Interface mutations in a minibinder against an HrcA family regulator

The binder covers a largely nonpolar surface, edged by acidic side chains, that spans two helices and nearby loops of an HrcA family transcriptional regulator from the Patescibacteria group. All structures and binding outcomes here are computed, not measured.

Target sequence: MGIDPKLLALLDVVIDNYICKGEPVGSKFLHSLEDIEYAPSTLRKYLNVLEKSGMVYQPYNSSGRIPTVQ

Starting binder, 80 residues: DENKELIIKLIIRLIEKIYKLAKLLEKEEDKKEKKKLIKMISKAFDIAMNAVENAGDYSEEFKRILASLAAKVIAYAKSQ

Binder helix 1 lies against target I3, L8, I15 and M55 and forms salt bridges with target D12 and D16. Helix 2 runs from target I19 to the loop at P67 to V69. Below, residues are the binder's unless marked as the target's. Each variant is made from, and compared with, the best design so far, initially the starting binder.

The first variant combines E5->W and K9->V on helix 1 with N54->L on helix 2, replacing residues that touch target I3, L8 and V69, respectively. Under these mutations, predicted affinity moves downward. The binder cannot be placed reliably, so contacts do not explain the loss.

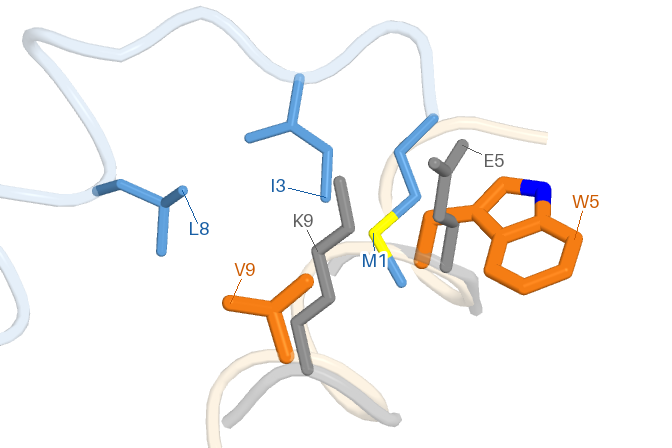
K9->V and E5->W near target M1, I3 and L8, with old side chains gray, new ones orange and target residues blue. In every panel, a dashed line is a polar contact in that particular model; the text counts only contacts that most of the models share.

On helix 2, I47->E replaces a residue resting on target P67, and N50->A one that hydrogen-bonds to target T68 and the V69 backbone. Predicted binding after this pair is greatly reduced. No dependable pose emerges; a charge at a nonpolar contact and the loss of an amide are both plausible causes.

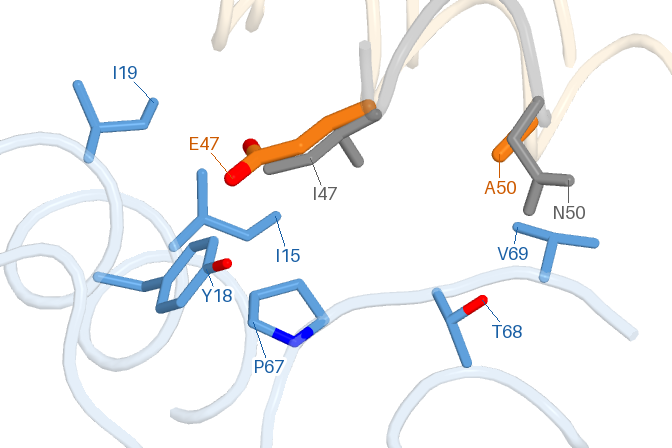
I47->E and N50->A, laid onto the earlier design's pose, near target P67, T68 and V69.

K17->R alters a helix 1 lysine that pairs with target D12 and D16 and touches target I15. Given this mutation, the binder is expected to bind worse. Arginine keeps those contacts, but N3 and N50 lose their hydrogen bonds to the target, suggesting that the larger charged group shifts the binder.

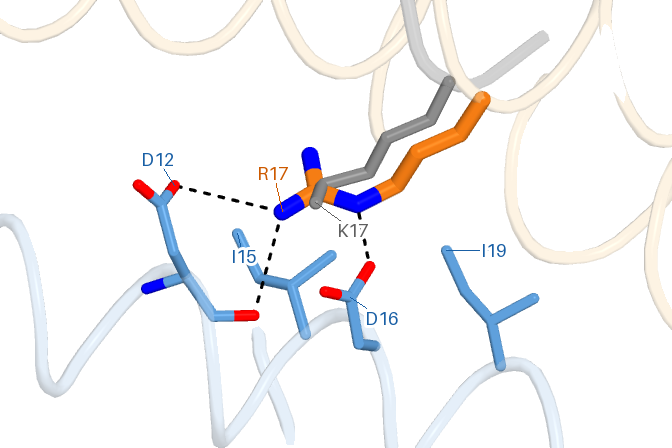
K17->R beside target D12, I15 and D16.

I7->Y and K9->L change helix 1, where I7 meets target M55 and V69 and K9 meets target L8. Under these mutations, computed affinity hardly moves. Y7 keeps only target M55, L9 retains target L8, and the contacts of N3, K43 and N50 change, with gains and losses that may cancel.

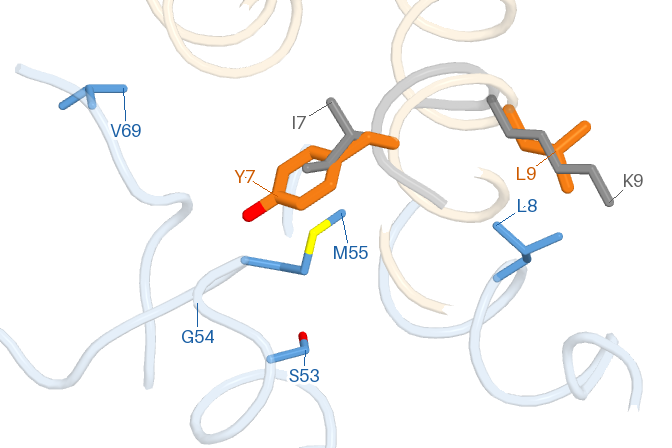
I7->Y and K9->L with target L8, M55 and V69.

E2->Q removes a charge from a helix 1 residue that grazes target M1 and I3. Modelled binding afterward is essentially unchanged. Q2 only brushes target G2 and I3, consistent with a peripheral position.

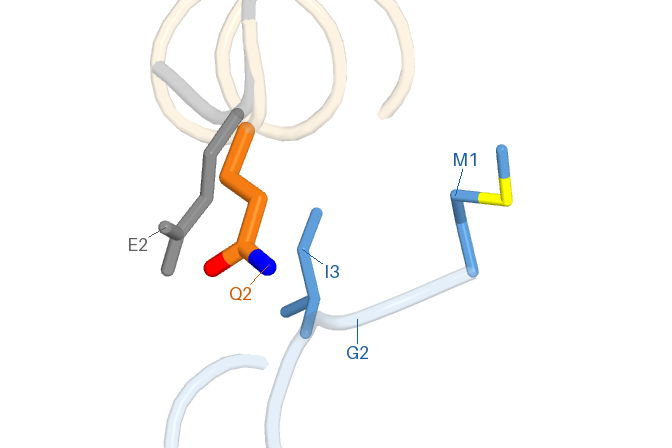
E2->Q near target M1, G2 and I3.

L14->F enlarges a helix 1 residue in light contact with target I15 and I19, while A44->Q enlarges a helix 2 residue against target I19. With both, the binder is predicted to bind far worse. Its placement becomes uncertain, perhaps because there is little spare room around target I19.

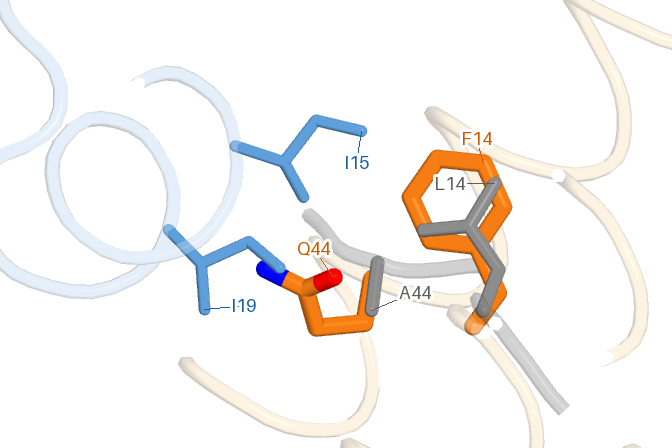
L14->F and A44->Q, superimposed on the earlier design's pose, beside target I15 and I19.

Next, the peripheral E2->L accompanies M40->Q and K43->Q on helix 2, where M40 touches target I19 and C20 and K43 touches target I19 and G22. Under this set, predicted affinity falls sharply. There is no reliable pose. Weaker nonpolar contact at position 40 could contribute, but that mutation is not isolated.

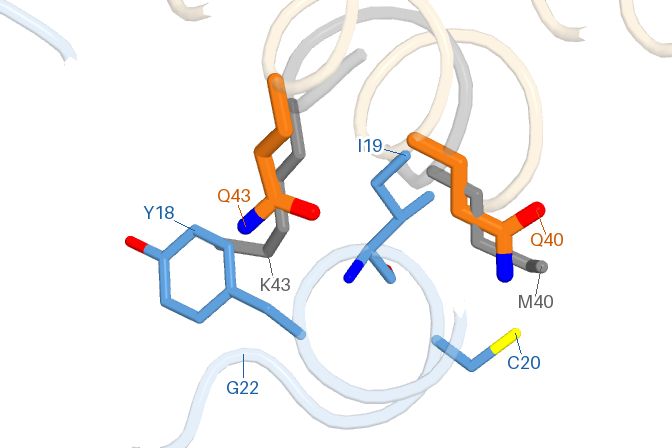
K43->Q and M40->Q near target Y18, I19, C20 and G22.

K9->R, R13->K and L21->K all lie on helix 1. K9 touches target L8, R13 forms a salt bridge with target D12, and L21 has no stable target contact. Computed binding after these mutations is much weaker. The bound arrangement is unresolved, and the cause could lie at the interface or in L21->K disturbing the binder's own fold.

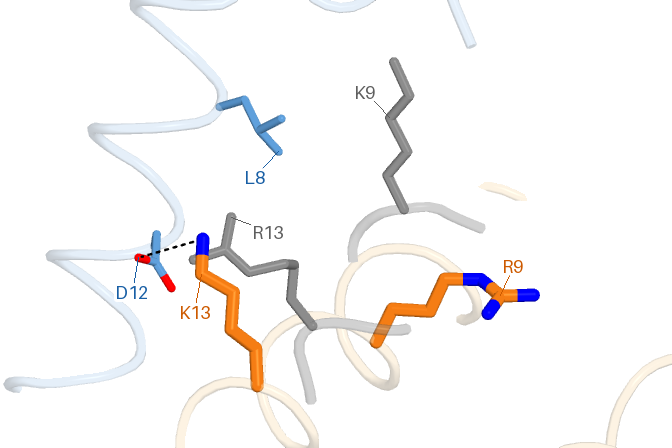
R13->K and K9->R beside target L8 and D12.

M40->Y and A51->I add bulk to helix 2, where M40 meets target I19 and C20 and A51 meets target V69. Given both, the binder is expected to bind far worse. It finds no well-defined position, possibly because of crowding at either site.

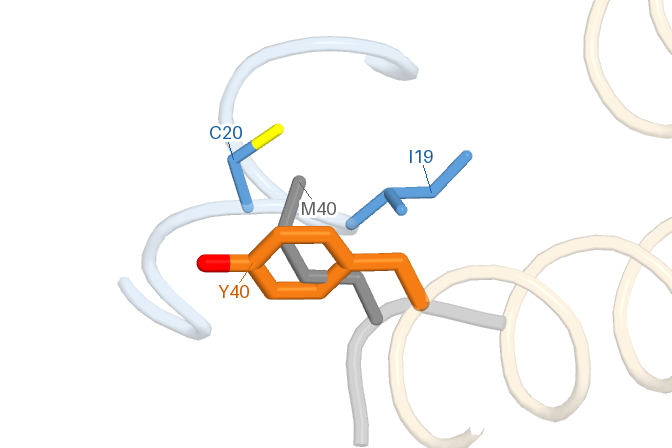
M40->Y beside target I19 and C20.

R13->I puts a nonpolar side chain in place of the helix 1 arginine paired with target D12. Under this mutation, predicted affinity moves upward, and the variant becomes the best design so far. I13 only skims target D12 and I15. K9 gains target I3, while A44 and A51 lose their contacts with target I19 and V69. These changes do not readily explain the gain, but the salt bridge appears dispensable.

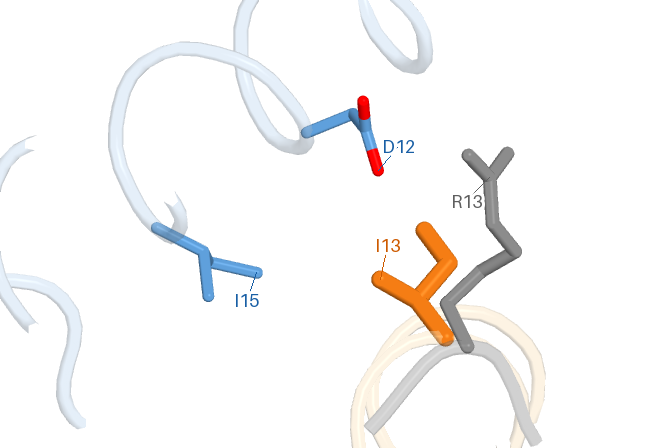
R13->I beside target D12 and I15.

L6->N makes a helix 1 residue polar where it lies against target I3 and M55. Predicted binding after this mutation is about the same, and it is not retained. N6 keeps target M55 and hydrogen-bonds to the target S53 backbone. That bond, with new contacts from L10 and I47 to target T68, may offset packing lost at positions 5, 6, 7 and 9.

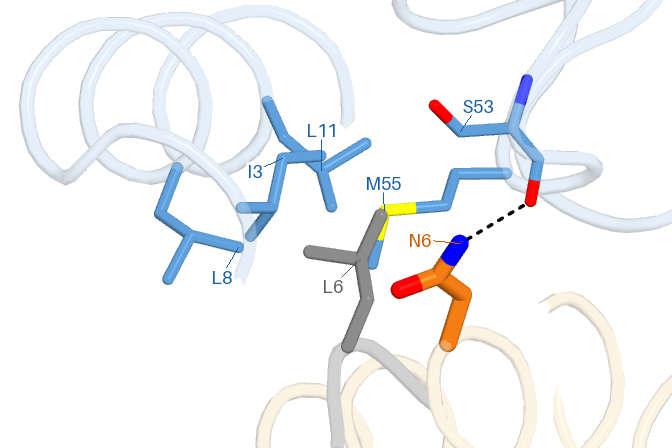
L6->N near target I3, S53 and M55.

D1->N changes a loop residue with no lasting target contact, and K43->T shortens the helix 2 side chain touching target I19 and G22. With this pair, the binder is expected to bind better, and both are carried forward. T43 meets target Y18 and I19, and A44 regains target I19. Threonine may seat the helix more closely, although its effect is not separated from that of D1->N.

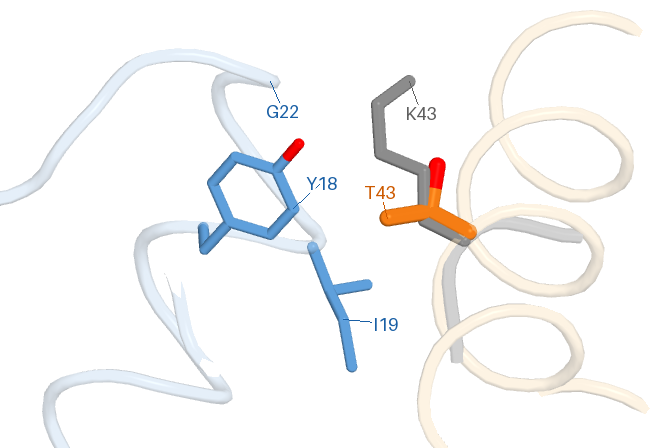
K43->T beside target Y18, I19 and G22.

L6->N is now paired with I13->M; L6 rests on target I3 and M55, while I13 scarcely reaches target D12 and I15. Modelled binding after the pair is improved, and both are kept. N6 adds a hydrogen bond to the target S53 backbone, M13 lies against target L11, D12 and I15, and L10 and L14 gain contacts. Since L6->N alone was neutral in an earlier background, methionine's longer, flexible side chain is a plausible contributor, though the two may cooperate.

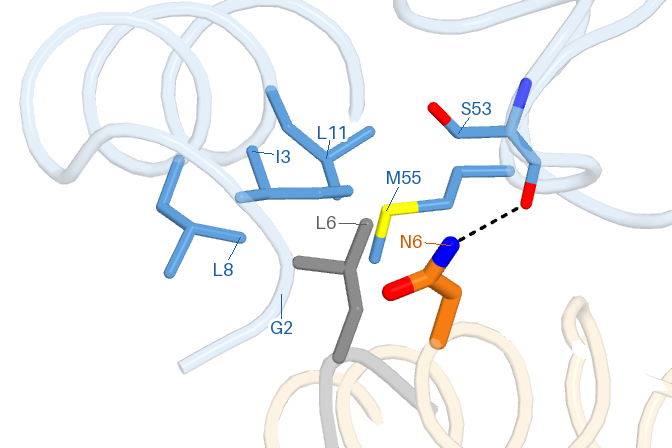
L6->N with target I3, L11, S53 and M55.

A51->N introduces an amide at a helix 2 position whose backbone now hydrogen-bonds to target T68. Under this mutation, computed affinity moves downward. N51 touches target T68 and bonds to its backbone, and T43 picks up target I19, but N6, I7 and L10 lose packing against target S53, V69 and M55, respectively. The larger residue may displace helix 1.

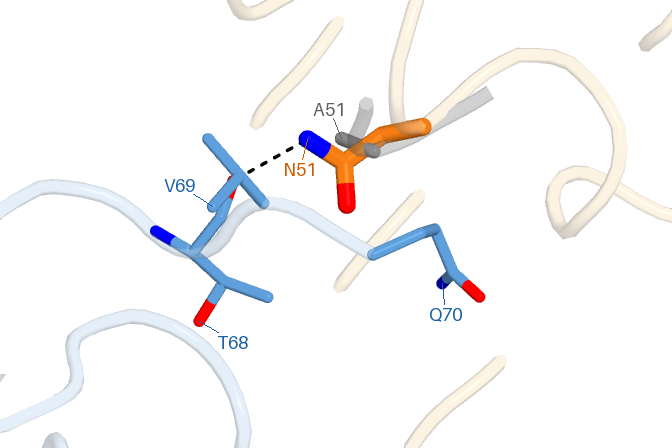
A51->N beside target T68, V69 and Q70.

L10->F enlarges a helix 1 residue touching target M55 and T68, while N54->A trims one touching target V69. Given both, the binder is predicted to bind worse. F10 also reaches target L11, I15, P67 and V69, but A54 hardly contacts target V69, N6 loses its bond to target S53, and M13 loses target I15. The ring may push its neighbors away, or the shorter residue 54 may be responsible.

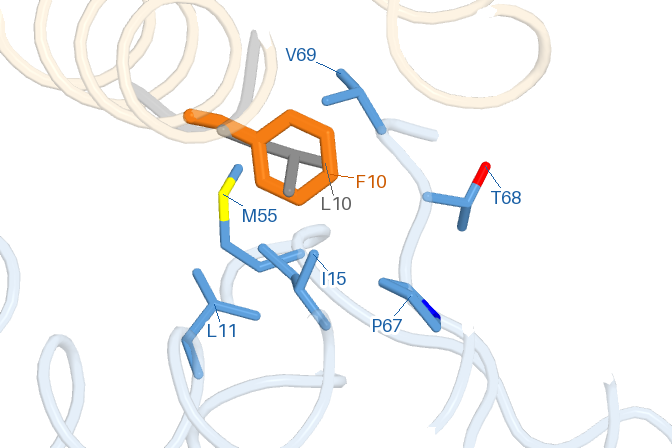
L10->F among target L11, I15, M55 and P67 to V69.

L10->W places a still larger ring at the position facing target M55 and T68, and M40->V shortens the side chain against target I19 and C20. Predicted binding after these mutations is greatly reduced. No trustworthy pose results; tryptophan may not fit, or valine may fall short of its partners.

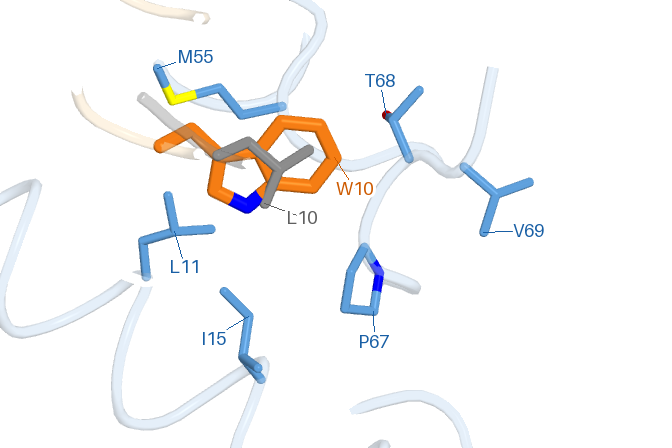
L10->W among target L11, I15, M55 and P67 to V69.

N3->R and I7->L change helix 1 residues that touch target S53 and V69, respectively, and K72->L changes a helix 3 residue without a persistent target contact. Under these mutations, predicted affinity rises, and all three are retained. R3 keeps target S53 and hydrogen-bonds to the target K52 backbone, L7 only grazes target G54 and V69, L10 loses target T68, and L72 stays off the interface. Arginine's reach may help, but no single mutation can be credited.

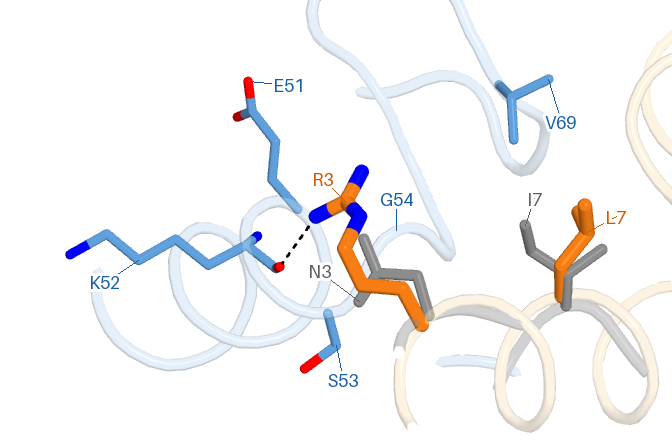
N3->R and I7->L near target K52, S53, G54 and V69.

This last variant is the best overall and is predicted to bind far better than the start, with a confidently modelled interface. It carries D1->N, N3->R, L6->N, I7->L, R13->M (by way of isoleucine), K43->T and K72->L.

Final sequence: NERKENLIKLIIMLIEKIYKLAKLLEKEEDKKEKKKLIKMISTAFDIAMNAVENAGDYSEEFKRILASLAALVIAYAKSQ

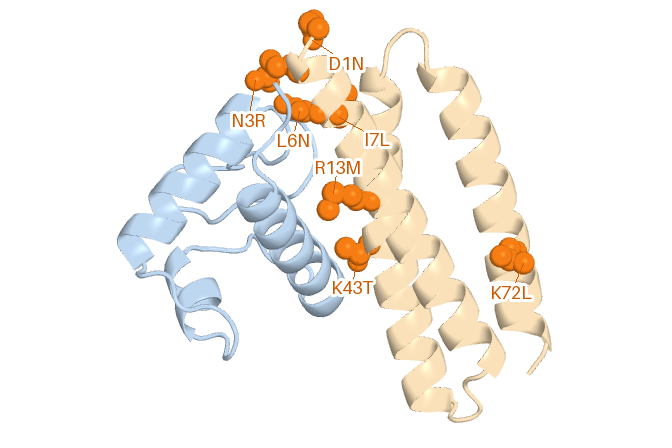
The final complex, with the target pale blue, the binder pale orange and side chains that differ from the start as orange spheres.

Against this target, the predictions favor nonaromatic, nonpolar side chains at the center of helix 1, where L10, M13 and L14 cover target L11, I15, M55 and P67. Polar residues flank them: R3 and N6 bond to the target backbone at K52 and S53, and lysine, in preference to arginine, at position 17 pairs with target D12 and D16. On helix 2, the favored design sets M40, a compact T43, a small A44 and I47 against target Y18 to C20, while I47, the amides of N50 and N54, and a small A51 engage target T68 and V69. The predictions argue against arginine at 13 and asparagine at 51. With less certainty, because these mutations came in combinations, they also disfavor aromatic rings at 10 or 14, extra bulk at 44, a charge at 47, and replacement of M40, N50 or N54.